Side-chain swaps in a nanobody against a bacterial dinitrogenase iron-molybdenum cofactor biosynthesis protein

Target sequence: MKIAIPVVEDMLAPRFGHCTSFAFFDVDAEKKEVLARQDMPAPPHRPDYFPNWLAECGIRLVIASGMGKRALALLRQKQIAAIVGAEIGVPEHLVGAYLNGQVESGENLCDGCYTVKIKLPAKPQA

Starting nanobody (VHH): DVQLQESGGGLVQAGGSLRLSCAASGSLVSMIVVGWWRQAPGKEREFVARILNGDDIRLADSVKGRFTISIDSAENTLALQMNRLKPEDTAVYYCFAFRRGLYWGQGTQVTVSS

Backbone model:
């Protein structure tokens, strides 16, 4: 499956619609492995176009910090799952934490953002 | 488990050059991401350069045209050639690698005097 992370200067962007690029990660969720990373410039269109474009790219999950209600609704319409409220950090850390079930919901960082809680595994490692 | 060790840092005058090296205990060409981040005193860690999937290079805008990143597969080292150094390049430089986990080196100090 493909995971998208909005990026500014190779860090998770504070807001989904305010990014310069997306990091796309190809993952094997059953093996908990990252297979590849590809960076895609954010399209020149308005940010409310991003969910449609991400669907065309085959994205199944977005990991973001802040995201507005409209973007989240558009992702849901495209059958794209979203994790919001992630801590700002290196995209590889976020993908790795997700694959190992270690993603906690962060606080909502913008009006109308939704937080999705993911239960952390008790103590898993490597 | 991958161990990373940086070398080549030091003091240099503005306009000078340094070459950083990162030795790795695991194969660098097999990593999904290898690269360099830096952290200046009192600032957050910032991206410098990376190689994706062994061949896709990106540099931060602030270092484009001055820095070059490469892998020496025979020596299994990641290099950062830094030219035309500026005082704002002063930082601790960290090597990183990612495949199943994210691995960081201990850092090497680069100090650029004006």
């Amino acid at each position: 499956m493909k995971i998208a992370i909005p990026v500014v200067e190779d860090m998770l962007a504070p807001r989904f619609g305010h990014c310069t690029s997306f990091a796309f990660f190809d993952v094997d969720a059953e093996k908990k492995e990252v297979l590849a990373r590809q960076d895609m410039p954010a399209p020149p269109h308005r940010p409310d176009y991003f969910p449609n474009w991400l669907a065309e790219c085959g994205i199944r999950l977005v990991i973001a910090s802040g995201m507005g209600k409209r973007a989240l609704a558009l992702l849901r319409q495209k059958q794209i799952a979203a994790i919001v409220g992630a801590e700002i950090g290196v995209p590889e850390h976020l993908v790795g934490a997700y694959l190992n079930g270690q993603v906690e919901s962060g606080e909502n960082l913008c009006d109308g953002c939704y937080t999705v809680k993911i239960k952390l595994p008790a103590k898993p490692q490597a | 488990d991958v161990q990373l060790q940086e070398s080549g840092g030091g003091l240099v005058q503005a306009g000078g050059s340094l070459r950083l090296s990162c030795a790795a205990s695991g194969s660098l060409v097999s990593m999904i991401v290898v690269g360099w981040w830096r952290q200046a005193p009192g600032k957050e860690r910032e991206f410098v350069a990376r190689i994706l999937n062994g061949d896709d290079i990106r540099l931060a805008d602030s270092v484009k045209g001055r820095f070059t990143i490469s892998i020496d597969s025979a020596e299994n080292t990641l290099a950062l050639q830094m030219n035309r150094l500026k005082p704002e390049d002063t930082a601790v430089y960290y090597c990183f690698a990612f495949r199943r986990g994210l691995y960081w080196g201990q850092g090497t100090q680069v100090t650029v005097s004006s």

The site on this cofactor biosynthesis protein combines a strand running through Val34, Leu35, Ala36, Arg37 and Asp39, the loop residues Asp10, Met11 and Val90, and a helix bearing Glu92. At the start, the nanobody's Ile32, Leu52 and Asn53 lie along the strand, and its Arg50 pairs with the two aspartates. Its framework Trp37 covers the loop residues, while its Val33 and Phe98 rest on the glutamate. Numbering is sequential along each chain and follows no antibody scheme.

Nothing here is measured: all structures and outcomes come from a model's assessment of the interface. Each variant is built on the current lead, which is initially the starting nanobody.

1. V33D, in CDR1, comes out far behind the starting design in the prediction. Valine lies against the target's Glu92, whereas with aspartate the model cannot place the nanobody reliably. Putting one carboxylate beside another is a plausible cause.

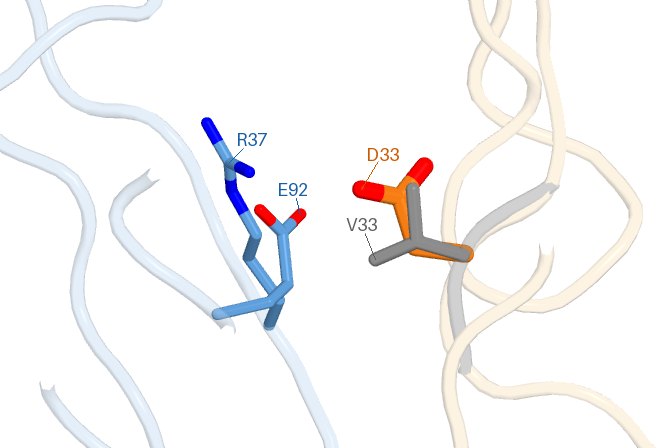
V33D laid onto the earlier design's pose near target Arg37 and Glu92, with the old side chain gray, the new one orange and target residues blue. Dashes in these pictures mark polar contacts in a single prediction; the description keeps to bonds found in a majority of the models.

2. L52H, in CDR2, also falls far behind. Leucine rests on the target's Arg37, and the histidine variant has no dependable pose. A polar ring may be a poor substitute for an aliphatic group against the arginine's hydrocarbon stem.

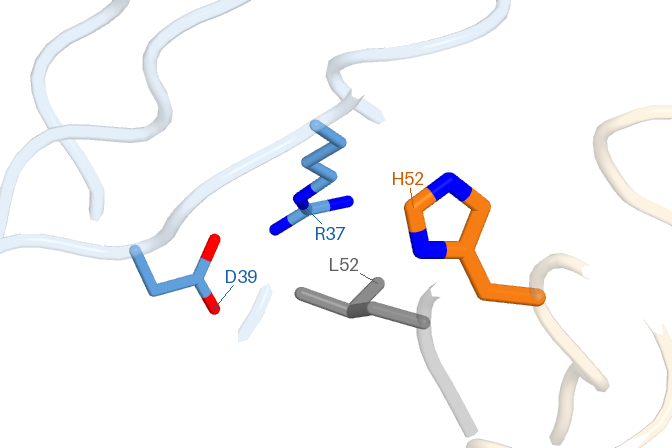
L52H with target Arg37 and Asp39.

3. With V33E, the nanobody ends up far behind in the prediction. Valine's contact with target Glu92 gives way to an uncertain placement. Glutamate reaches farther than aspartate, but presumably brings the same charge conflict.

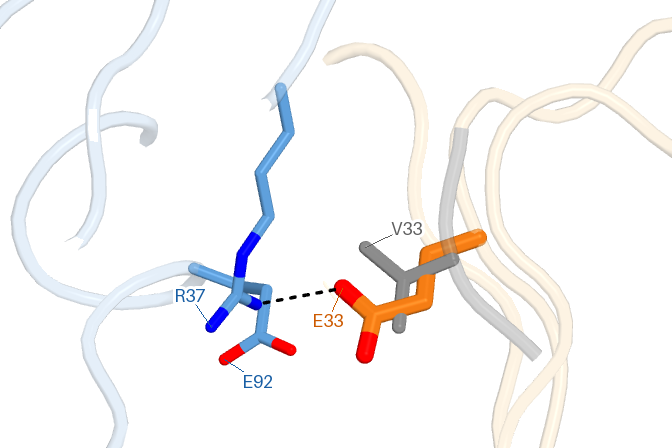
V33E beside target Arg37 and Glu92.

4. V33W comes out far behind as well, again without a trustworthy pose. Tryptophan is neutral, so charge cannot explain every loss here. The space that valine occupies beside target Glu92 is probably too small for an indole.

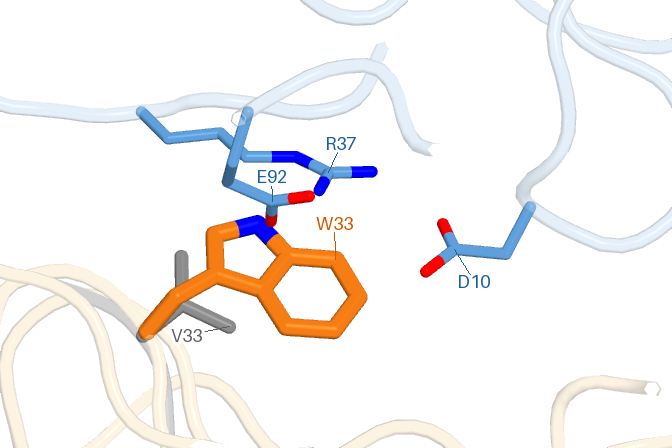
V33W overlaid on the earlier design's pose, with target Asp10, Arg37 and Glu92.

5. L52F lands far behind the current lead. Phenylalanine keeps the hydrophobic character of the leucine lying on target Arg37, yet the model finds no convincing arrangement. Taken with histidine, this suggests that leucine's shape fits where a flat ring does not.

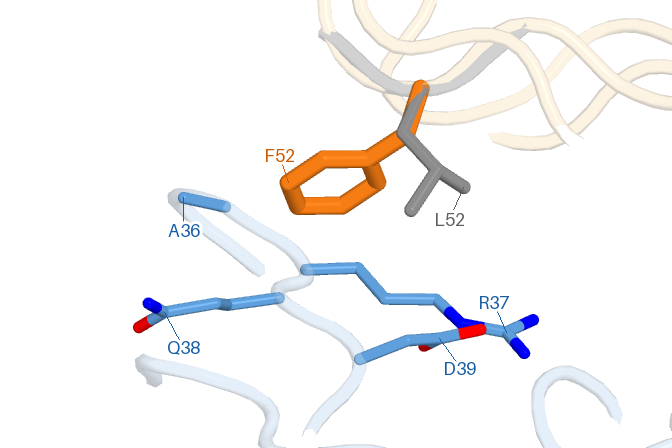
L52F overlaid on the earlier design's pose, with target Ala36 through Asp39.

6. R58K, in CDR2, comes out about level in the prediction. The arginine has no consistent partner in this design, and lysine only grazes target Asp10, while the binder's Asn53 loses its packing against target Ala36. The swap preserves the charge, makes little difference and is not kept.

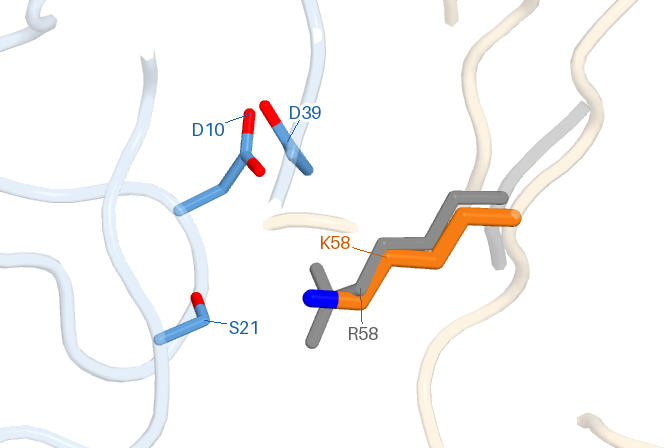
R58K with target Asp10, Ser21 and Asp39.

7. R100Y, in CDR3, leaves the prediction essentially unchanged. Both side chains lie against target Glu33, so the ring seems able to supply the packing that arginine offers in this setting. The starting design remains the current lead.

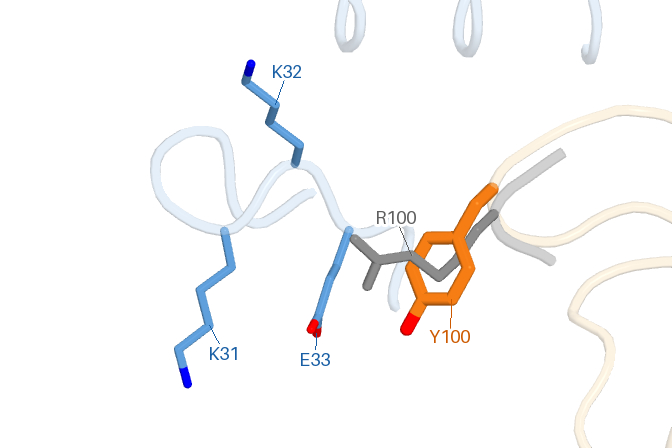
R100Y near target Lys31, Lys32 and Glu33.

8. L102T, in CDR3, comes out ahead in the prediction and becomes the current lead. Leucine only brushes target Val90, Glu92 and His93, whereas threonine settles against the latter two. A shorter, more polar side chain may suit this polar face of the helix. Elsewhere, binder Leu52 gains packing on target Asp39, binder Trp104 meets target Val90, and binder Arg58 hydrogen-bonds to target Ser21. In exchange, binder Ile32 eases off target Val34 and Leu35, and binder Val33 off target Glu92, so the benefit may not be purely local.

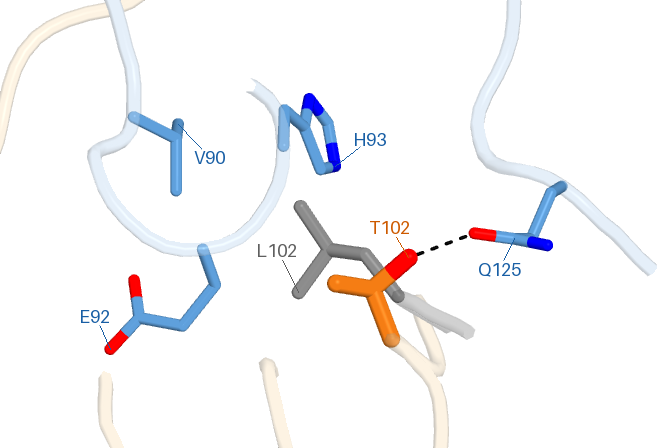
L102T with target Val90, Glu92, His93 and Gln125.

9. N53W, in CDR2, drops far behind the new lead. Asparagine hydrogen-bonds to the backbone of target Arg37, and with tryptophan the complex is no longer predicted with confidence. The bulky ring probably cannot reproduce that close polar approach to the strand.

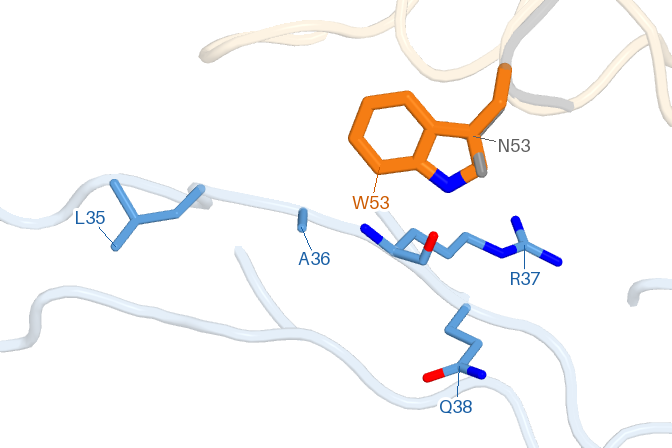
N53W laid onto the earlier design's pose, beside target Leu35 through Gln38.

10. V33T moves ahead in the prediction and joins L102T in the current lead. Valine by now only skims target Arg37 and Glu92, but threonine both packs against Glu92 and hydrogen-bonds to it. It keeps valine's size and branching while offering the carboxylate a hydroxyl, which would explain why it fares better than the acids or tryptophan. Binder Ile32 also regains target Val34 and Leu35. The binder's Arg58 loses its bond to target Ser21, and target Glu9 no longer touches binder Phe47 or sits near the like charge of binder Asp61.

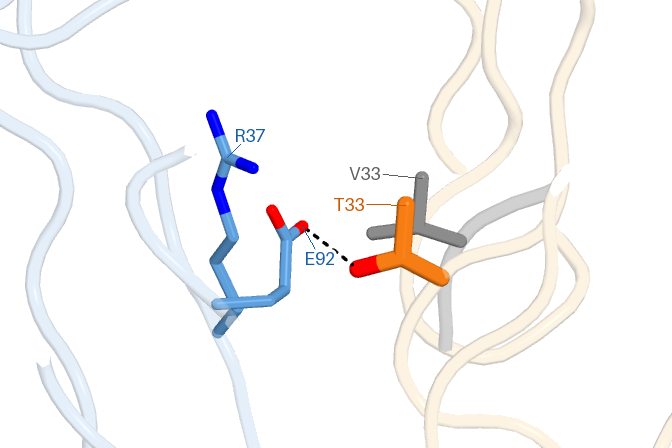
V33T beside target Arg37 and Glu92.

11. F96P, at the base of CDR3, puts the variant far behind. Phenylalanine covers target Val90 and Glu92, while proline makes no lasting contact and the nanobody shifts. Binder Trp37 leaves target Asp10 and Met11, binder Phe98 trades target Val34 for Val90, and binder Phe47 and Asp61 return toward target Glu9. Besides removing the ring, proline may distort the backbone that supports the loop.

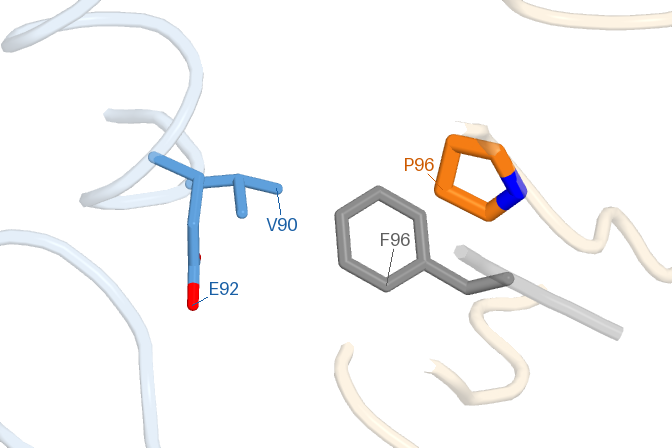
F96P with target Val90 and Glu92.

12. R50Y, in CDR2, comes out far behind in the prediction. Arginine forms salt bridges with target Asp10 and Asp39, whereas tyrosine makes only glancing contact with target Arg37, Val90 and Glu92. The swap removes a positive charge from beside target Arg37, but any relief seems outweighed by the loss of the ion pairs.

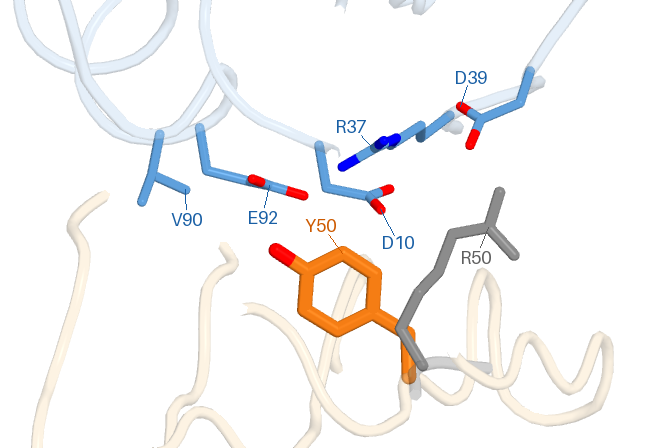
R50Y among target Asp10, Arg37, Asp39, Val90 and Glu92.

13. The CDR3 swap F98E falls far behind the current lead. Phenylalanine spans target Val34 and Glu92, and the glutamate variant cannot be placed with any certainty. It likely pays both for lost hydrophobic packing and for bringing an acid toward that target glutamate.

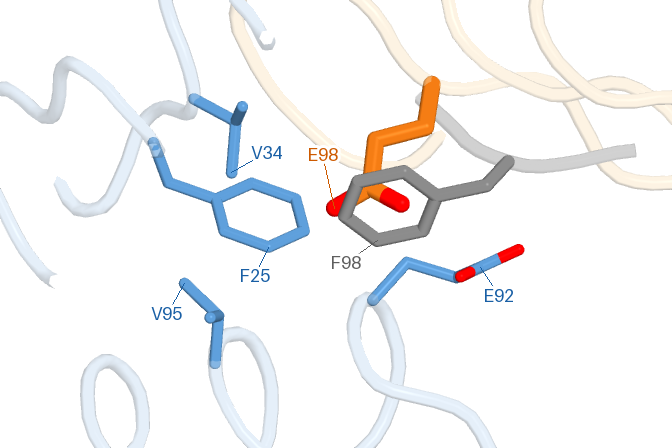
F98E with target Phe25, Val34, Glu92 and Val95.

14. N53L finishes far behind too, with no reliable pose. Leucine is close to asparagine in size, but its side chain cannot hydrogen-bond to the backbone of target Arg37. Together with the tryptophan result, this points to the amide's bonding as what matters, beyond simply fitting the space.

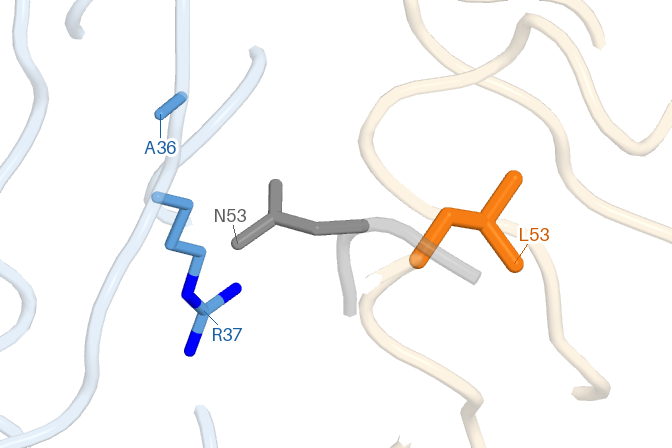
N53L beside target Ala36 and Arg37.

15. R100F comes out behind in the prediction, by a clear but not large margin. In the current lead, arginine both lies against target Glu33 and forms a salt bridge with it, and phenylalanine keeps only the packing. Tyrosine was tolerated in a design that lacked this bridge, which may explain the difference, though its hydroxyl could also matter.

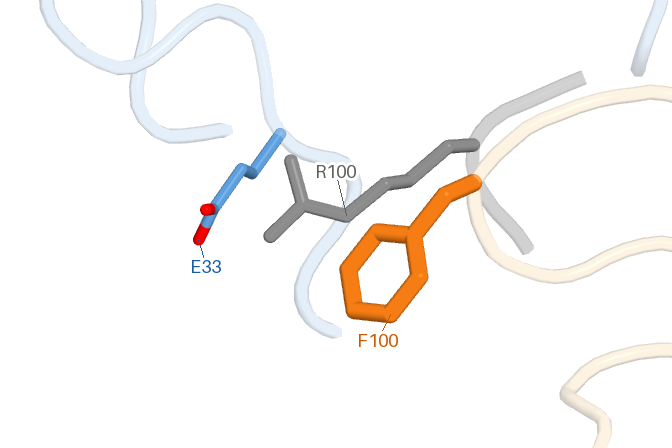
R100F with target Glu33.

16. With I32Q, in CDR1, the design drops far behind. Isoleucine lies along the target strand from Val34 to Arg37, and glutamine leaves the model unsure where the nanobody sits. That stretch appears to need a nonpolar partner, which a flexible amide does not provide.

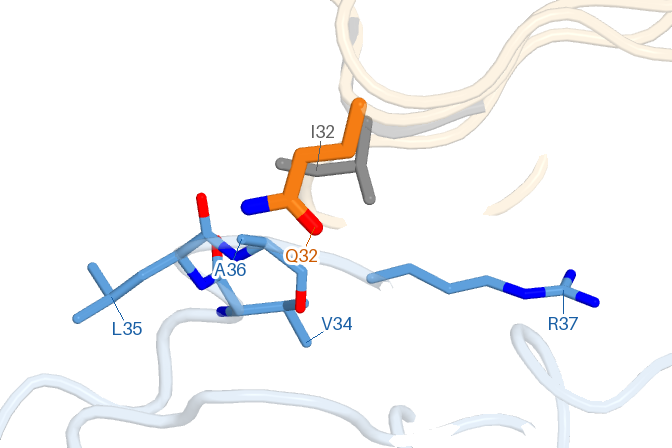
I32Q overlaid on the earlier design's pose, along target Val34 through Arg37.

17. F96I comes out far behind in the prediction. Isoleucine fails to hold the ring's contacts with target Val90 and Glu92, and binder Thr102 also loses its packing on that glutamate. Since isoleucine is hydrophobic and comfortable in a strand, the shortcoming it shares with proline is probably a lack of the ring's reach and broad face.

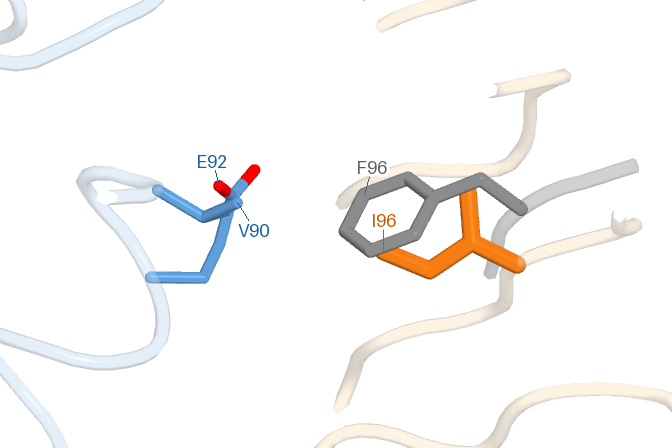
F96I beside target Val90 and Glu92.

18. G101N, in CDR3, pulls ahead in the prediction and is carried forward with both threonines. Glycine has no stable contact, while asparagine hydrogen-bonds to the target's helical Asn100. Amides can both donate and accept hydrogen bonds, and this one seems to extend the interface without disturbing the rest.

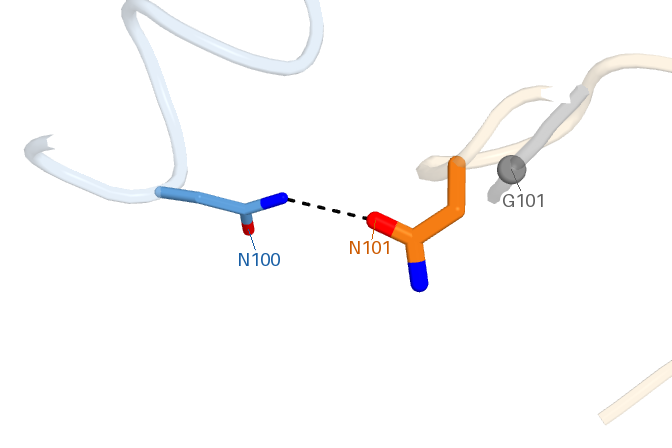
G101N with target Asn100.

19. R58F ends up far behind the current lead. Here the arginine forms a salt bridge with target Asp10, and phenylalanine finds no steady partner. Binder Asn53 loses its packing on target Ala36 and binder Asn101 its bond to target Asn100, although binder Arg100 gains packing and a salt bridge with target Glu33. Positive charge seems to matter, which fits the level result with lysine, though that swap was made in a design without this bridge.

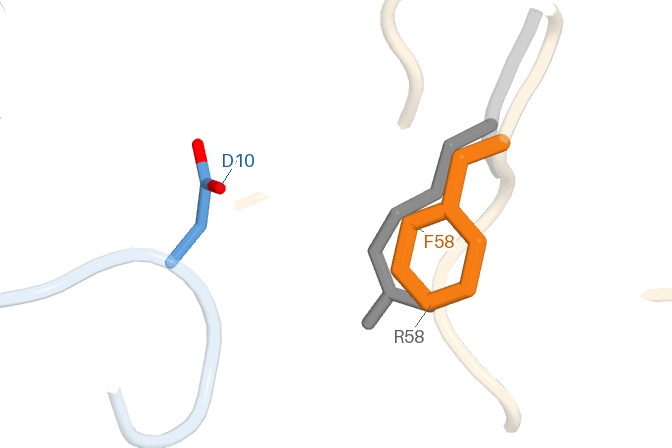
R58F beside target Asp10.

The best design carries V33T, G101N and L102T. It comes out far ahead of the start in the prediction, with a confidently modelled interface.

Final nanobody: DVQLQESGGGLVQAGGSLRLSCAASGSLVSMITVGWWRQAPGKEREFVARILNGDDIRLADSVKGRFTISIDSAENTLALQMNRLKPEDTAVYYCFAFRRNTYWGQGTQVTVSS

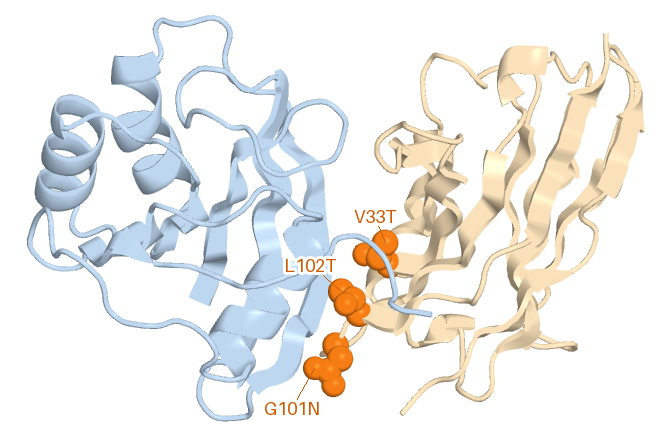
The whole final complex, with the target pale blue, the binder pale orange and side chains that differ from the start as orange spheres.

Along the target's strand, the predictions favor a binder with aliphatic side chains at Ile32 and Leu52, and a small amide at Asn53 to bond to the backbone of target Arg37. They favor aromatic rings at binder Phe96, over target Val90 and Glu92, and at binder Phe98, over target Phe25, Val34 and Glu92. The aspartates call for positive charge: in the final model, binder Arg50 pairs with target Asp39 and binder Arg58 with target Asp10. The nanobody's framework residues Trp37, Phe47, Tyr94 and Trp104 add packing, but no swap tests them.

Against the target's helix, the predicted gains come from small, neutral, polar side chains on the binder: Thr33 bonds to target Glu92, Thr102 rests on target Glu92 and His93, and Asn101 bonds to target Asn100. Binder Arg100, which ends up against target Lys32, is comparatively tolerant, though neither ring improves on it. On the binder, the predictions argue against acids at 33 or 98, bulk at 33, rings at 52, glutamine at 32, hydrophobic replacements at 53, losing the ring at 96, and trading the charge at 50 or 58 for an aromatic side chain.